# Substitutions in a nanobody against a Nitrospirillum polyketide cyclase-family protein

The target was a polyketide cyclase/dehydrase/lipid transport protein from Nitrospirillum.

Target sequence: MEWVHIALGAIGSAAVATAKVVEQQQKPCTVTRSTIMIPNDKERVWALLNDYPNQGDWRHFAMVKPTTAADGQTIWRLDTGVRTQGFFRVRRREAFTVASCKRYRLVHRMLAPVQGERSFILDEQQGHGRIVRLTLTWTGALYHRKRLILESDRLIRDLTSHFHRAR

Starting nanobody, numbered sequentially along its chain: QVQLVESGGGLVQAGGSLRLSCAASGFIVSQRLMHWYRQAPGKEREWVAAITAGDGITHYADSVKGRFTISRDNAKNTVYLQMNSLKPEDTAVYYCNVYYRYPGRPGEYYWGQGTQVTVSA

Backbone model:
Amino acid sequence: MEWVHIALGAIGSAAVATAKVVEQQQKPCTVTRSTIMIPNDKERVWALLNDYPNQGDWRHFAMVKPTTAADGQTIWRLDTGVRTQGFFRVRRREAFTVASCKRYRLVHRMLAPVQGERSFILDEQQGHGRIVRLTLTWTGALYHRKRLILESDRLIRDLTSHFHRAR
Amino acid sequence: QVQLVESGGGLVQAGGSLRLSCAASGFIVSQRLMHWYRQAPGKEREWVAAITAGDGITHYADSVKGRFTISRDNAKNTVYLQMNSLKPEDTAVYYCNVYYRYPGRPGEYYWGQGTQVTVSA
């Protein structure tokens, strides 16, 4: 009887500890990245962020395909296709809907690679001269923290690189 | 192949109007984010306006907002810049621009040769 109690107690404690670890991994994790630009780039960046059919050009996706959700919302699906990276075959996919689009404040509801919310905010900053800050925020489950960081860094780099090439 | 040809520039008095055209070939303008840029002598090239693919949402630099209108005619594969209330500081060479990627190749910016706009006081 005592041995059975100890064994059942140990199993119960492990199940509770596992449930607490799973609960903590589901907690929201927010990754924030920002970049600065001259004021003339503010509206140009805004135009680019809203040009969904052509996001693949500067984000390095081979395909961009809109599909229609059951509620009539457009789901934007981006896909690199299978690519060789060194000795590995890799594929990146992204899917989202536009949850909100207000002047210089854009919110995507992310479906892949990490479910959650991704936002872009353009605002003008005071300081030494006028500058514009773009802030990217992506919130998803803590379990995906490394992926959130990787994808957020990639997006900011690709955007910044794209604007410099227009010169 | 992708080519852009601007036209419609000229000399105009301050307060006047001009309409620039950008005839495109090698791609469909309604499928791309199309831009106008300008470059005044001795200055860096400056973004002026854009029109998005599909729905044709328009975007303008602060310096031209309310005075300039970007538009397109999909049947003619042509983008326009209607410039009203012109000022001497609008004097520049105006360029049409698109970012385009051929399948299997890296994307590049394509520019026209430009059209001169001169606004006299």

Nothing was measured in the laboratory; all structures and effects on binding were computed predictions.

## 1. L33H

The first substitution put histidine in place of the nanobody's L33, a CDR1 residue that rested against A47, L48 and D51 of the target. The mutant ranked far worse than the starting design, which remained the running best. It could not be placed reliably on the target, so its contacts were unknown. A polar ring was probably a poor replacement for leucine beside the helix's nonpolar A47 and L48.

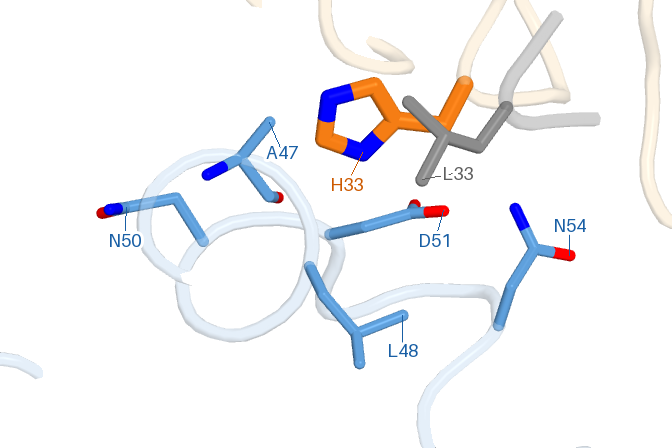
L33H is shown with the old side chain in gray, the new one in orange, and target residues A47, L48, N50, D51 and N54 in blue. The close-ups each come from a single predicted structure, whose polar contacts are dashed; the discussion ignores those that don't recur across predictions.

## 2. R32G

R32G removed a CDR1 arginine that formed a hydrogen bond with target N54 and a salt bridge with target D57. Predicted affinity was much lower, and the substitution was dropped. No dependable binding geometry emerged. Glycine has no side chain to pair with an aspartate and also loosens the backbone, and either effect could have contributed.

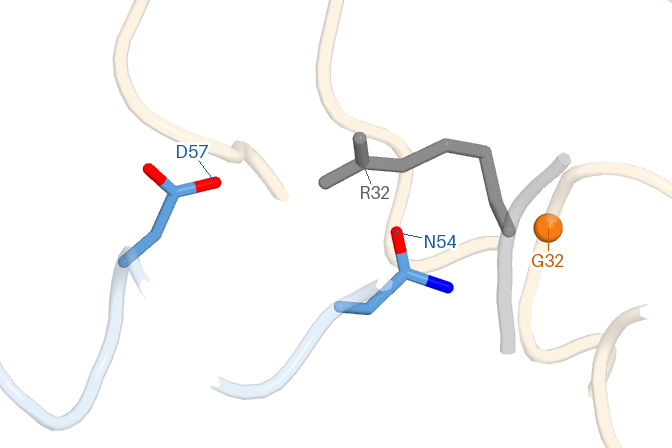
R32G is shown beside target residues N54 and D57.

## 3. Y99K/G107E/Y109N

Three CDR3 residues changed in Y99K/G107E/Y109N. Y99 had lain against target D57 and H162 and hydrogen-bonded to R165, which G107 only grazed. Y109 had covered target H162, R165 and A166, with hydrogen bonds to the side chain and backbone of H162.

This mutant scored far below the starting design, and its placement was uncertain. Exchanging two broad aromatic rings for a flexible lysine and a short amide plausibly cost packing, although no substitution could be blamed individually.

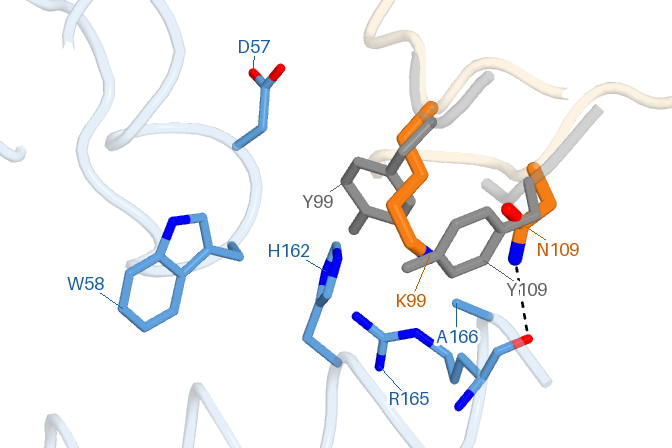
Y99K and Y109N appear with target residues D57, W58, H162, R165 and A166.

## 4. L33S/Y99H/G107Q

L33S/Y99H/G107Q altered the leucine on target A47, L48 and D51, the tyrosine on target D57, H162 and R165, and the glycine near R165. By the score, the result was far inferior to the starting design. The modelled complex was too doubtful to reveal new contacts. Smaller, more polar side chains at nanobody positions 33 and 99 may have eroded two contact patches at once, but the three effects could not be separated.

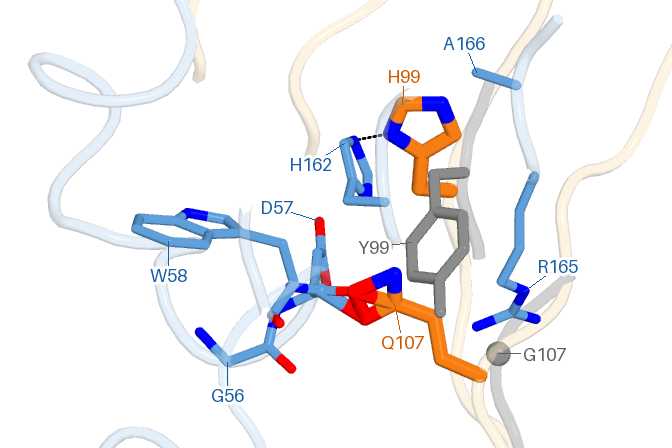
Y99H and G107Q appear with target residues G56, D57, W58, H162, R165 and A166.

## 5. R101F

In CDR3, R101 made a salt bridge with target D57 and a hydrogen bond to the backbone of target F61. Replacing it with phenylalanine gave a mutant that ranked far worse, so arginine stayed. No trustworthy complex was obtained. A phenyl ring offers neither positive charge nor a hydrogen-bond donor, which probably made it unsuitable here.

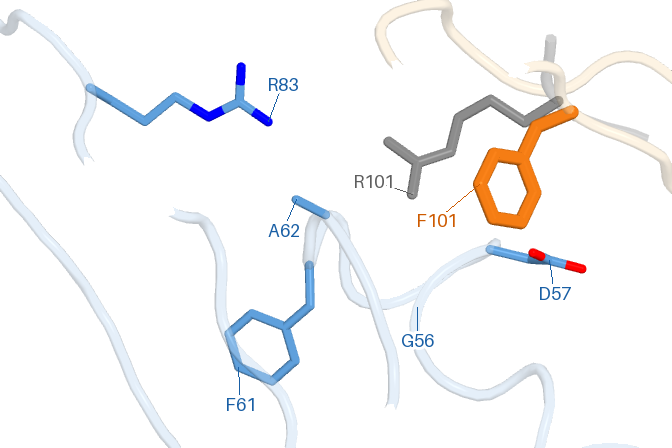
R101F is drawn among target residues G56, D57, F61, A62 and R83.

## 6. Q31K/A53Y/Y109Q

Q31K/A53Y/Y109Q changed one residue in each CDR. Q31 had hydrogen-bonded through its backbone to target N54, A53 had touched target P53, and Y109 had spanned target H162, R165 and A166. The mutant scored above the starting design and became the running best, carrying all three substitutions forward.

K31 kept the backbone bond, which needs no particular side chain. Y53 reached target D51 as well as P53. Q109 made a smaller footprint, touching target A166 and hydrogen-bonding to the backbone of R165. The unchanged R101 also gained contact with target A62, including a hydrogen bond to its backbone. The larger ring at nanobody position 53 was a plausible source of the gain, since aromatic faces pack well against proline, but this mutant did not isolate it.

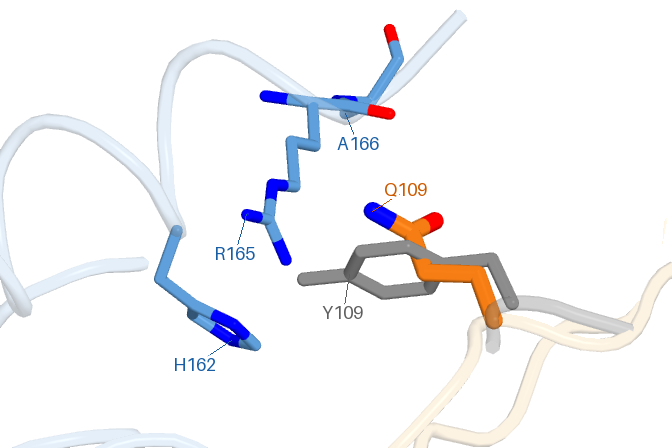
Y109Q is shown with target residues H162, R165 and A166.

## 7. L33Y

L33Y put a tyrosine where the nanobody's leucine met target A47, L48 and D51. Relative to the new running best, predicted affinity was far lower, and leucine was retained. The mutant had no well-defined position on the target. The ring may have been too bulky or too flat for a site that accommodated a branched aliphatic side chain.

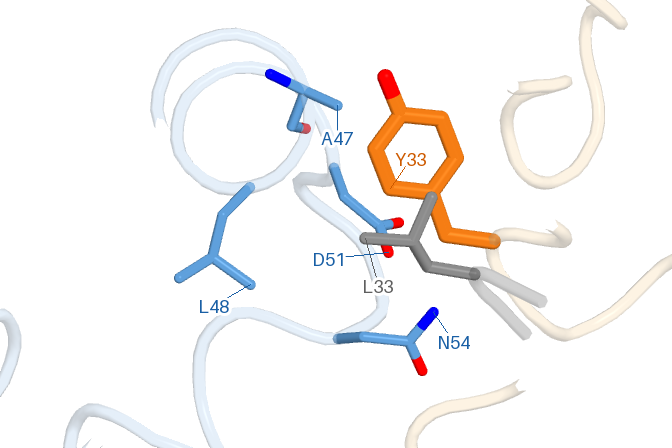
L33Y appears beside target residues A47, L48, D51 and N54.

## 8. L33N

The same leucine, on the same target patch, became asparagine in L33N. This mutant ranked far worse than the running best and yielded no credible contacts. Because asparagine is branched and roughly as long as leucine, its failure suggested that nonpolar character mattered as well as shape.

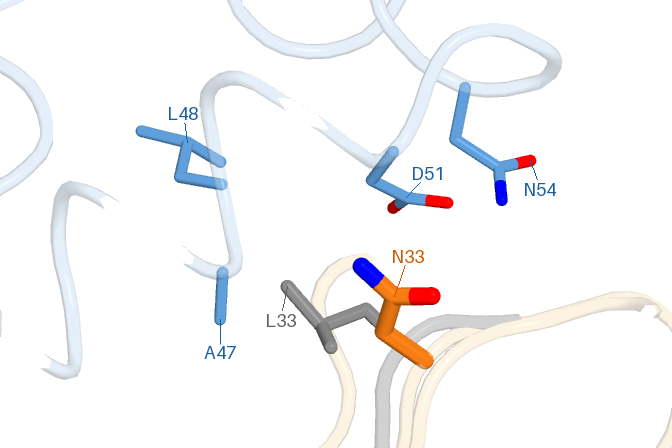
L33N is overlaid on the earlier design's pose, with target residues A47, L48, D51 and N54.

## 9. R101L

R101L replaced the CDR3 arginine that paired with target D57 and now bonded to the backbones of F61 and A62. The mutant scored far below the running best and was discarded. Its binding mode was unresolved. With both phenylalanine and leucine faring badly, hydrophobic bulk appeared unable to stand in for arginine's charge and hydrogen bonds.

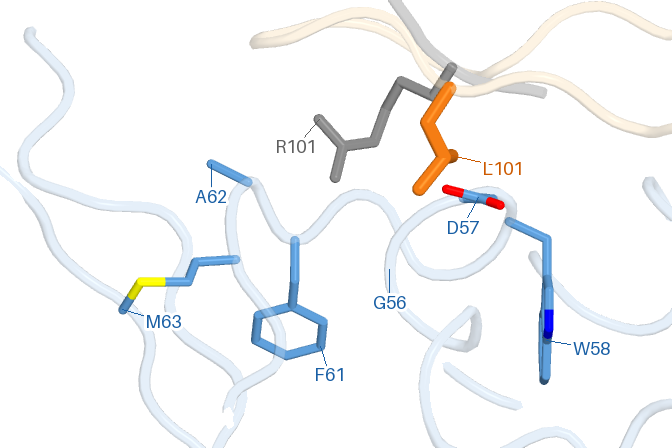
R101L is overlaid on the earlier design's pose, with target residues G56, D57, W58, F61, A62 and M63.

## 10. Y53F

Y53F removed the hydroxyl from the CDR2 tyrosine lying against target D51 and P53. The mutant was inferior by the score, so the running best kept tyrosine.

F53 still touched both target residues, but elsewhere the nanobody's R101 lost its salt bridge with target D57. The hydroxyl had shown no hydrogen bond to the target, so the local contacts did not explain its value. It may have helped indirectly, by influencing how the nanobody sat.

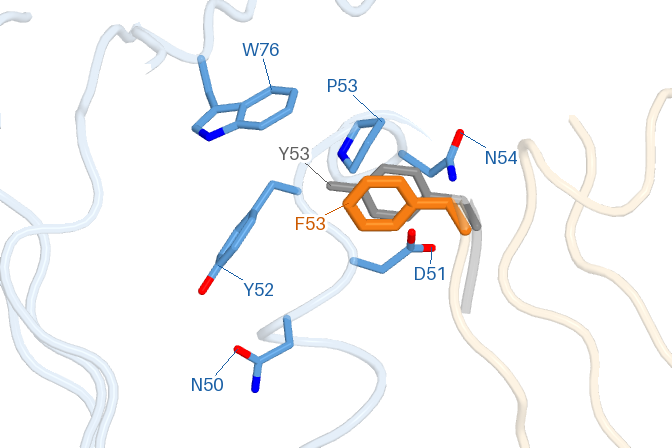
Y53F is drawn with target residues N50, D51, Y52, P53, N54 and W76.

## 11. L33G

L33G deleted the CDR1 side chain that contacted target A47, L48 and D51. Predicted affinity fell far beneath that of the running best, and no reliable arrangement of the two proteins was found. Glycine presumably left the patch uncovered. Together with histidine, tyrosine and asparagine, it pointed to a need for both leucine's shape and its hydrophobicity.

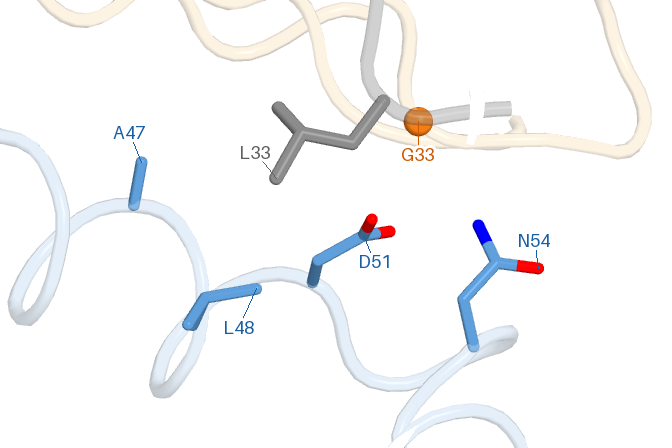
L33G is shown near target residues A47, L48, D51 and N54.

## 12. R32P/L33N/R101A

R32P/L33N/R101A replaced the leucine on target A47, L48 and D51, along with both arginines that paired with target D57. R32 had also contacted target N54, and R101 target F61 and A62. The combination ranked far worse and was not kept. Its contacts could not be assigned. L33N alone had been enough for a large loss, and removing both positive partners of D57 was unlikely to help.

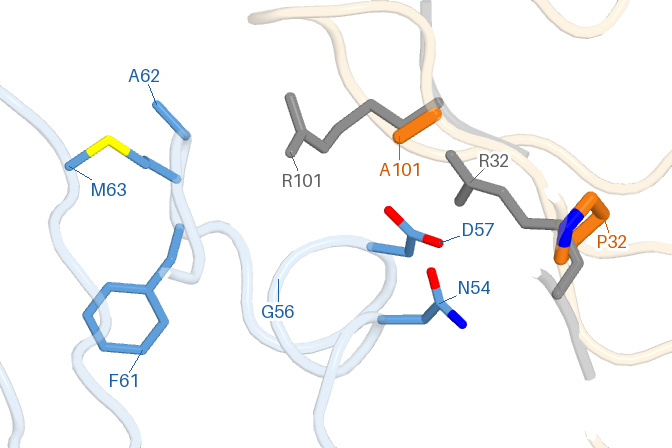
R101A and R32P are overlaid on the earlier design's pose, with target residues N54, G56, D57, F61, A62 and M63.

## 13. D55T

D55T changed a CDR2 aspartate that had no persistent contact with the target. Predicted affinity was higher, and this mutant became the running best.

T55 made no lasting contact either, and the nanobody's Q109 lost its hydrogen bond to the backbone of target R165. The contacts therefore did not account for the gain. Removing a negative charge or altering the loop's preferred shape might have helped, but both ideas were conjecture.

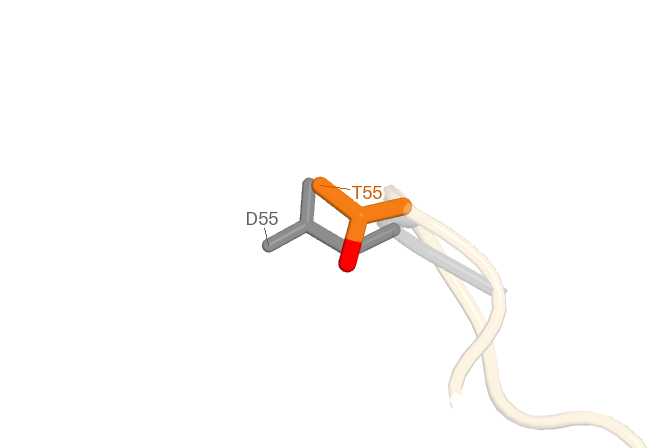
D55T is shown with no target residue close enough to be drawn.

## 14. K31Q/Y53A/Q109Y

K31Q/Y53A/Q109Y restored three starting residues while keeping T55. In the running best, the backbone of K31 bonded to target N54, Y53 lay on target D51 and P53, and Q109 only brushed target H162 and A166. The mutant scored far below the running best and was set aside.

Q31 preserved the backbone bond, and Y109 again covered target H162, R165 and A166, with a hydrogen bond to H162. However, A53 scarcely reached the target, and the nanobody's R32 lost its packing against target N54. Loss of the Y53 ring seemed the likeliest cause, though the simultaneous substitutions left this unproven.

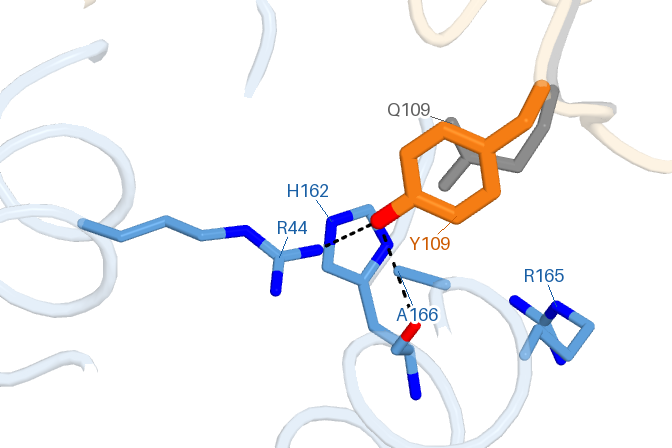
Q109Y appears with target residues R44, H162, R165 and A166.

## 15. Q109Y

Q109Y alone replaced the glutamine that lightly touched target H162 and A166, leaving K31, Y53 and T55 in place. This mutant was superior by the score and became the running best.

Y109 lay across target H162, R165 and A166 and hydrogen-bonded to both the side chain and backbone of H162. The nanobody's R101 gained a bond to the backbone of target G56. Tyrosine probably suited this helix because it combines a broad surface with hydrogen bonding. The result also implied that the loss in mutant 14 came from K31Q, Y53A or both, and that mutant 6 may have improved despite Y109Q.

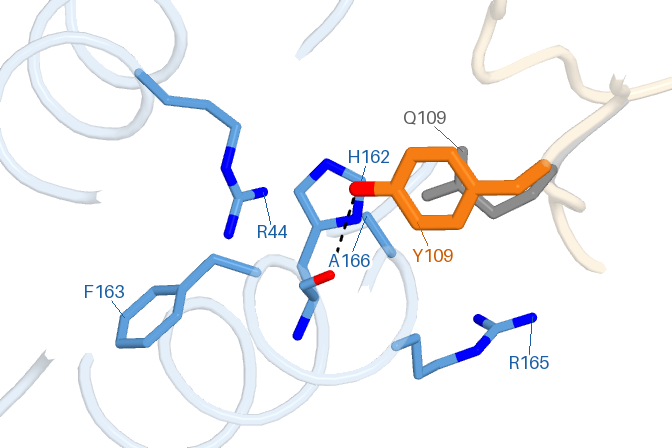
Q109Y is drawn with target residues R44, H162, F163, R165 and A166.

## The best design

Mutant 15 was the best overall. It differed from the starting nanobody by Q31K/A53Y/D55T, ranked far better than it, and had a confidently predicted interface.

Final sequence: QVQLVESGGGLVQAGGSLRLSCAASGFIVSKRLMHWYRQAPGKEREWVAAITYGTGITHYADSVKGRFTISRDNAKNTVYLQMNSLKPEDTAVYYCNVYYRYPGRPGEYYWGQGTQVTVSA

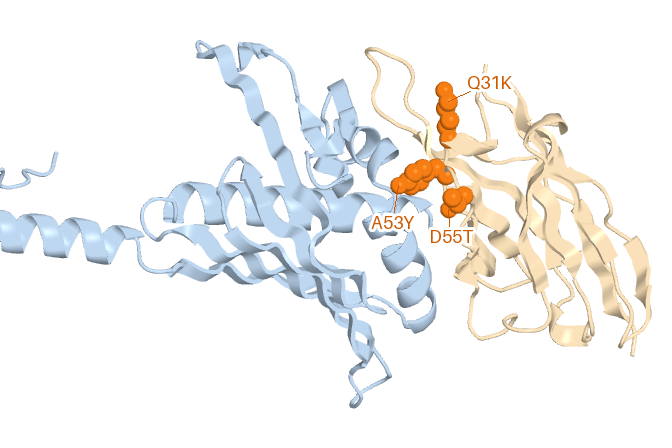
The whole final complex is shown with the target in pale blue, the nanobody in pale orange, and side chains that differ from the start as orange spheres.

## What the target wants from a binder

The predictions favored leucine at nanobody position 33, against target A47, L48 and D51, and arginines at 32 and 101, both paired with target D57. They also favored tyrosine at 53, over target D51 and P53, and at 109, along target H162, R165 and A166.

Nanobody Y99 spanned target D57, W58, H162 and R165, but was never changed alone. Nanobody W47 and H59, near target E43, and E108, paired with target R165, were never varied. Position 31 bonded through its backbone, leaving the value of lysine unsettled, while threonine was preferred to aspartate at 55 without any steady contact.

The predictions argued against polar or aromatic residues or glycine at nanobody position 33, glycine at 32, and hydrophobic replacements at 101. They also disfavored trading the tyrosines for phenylalanine at 53 or glutamine at 109.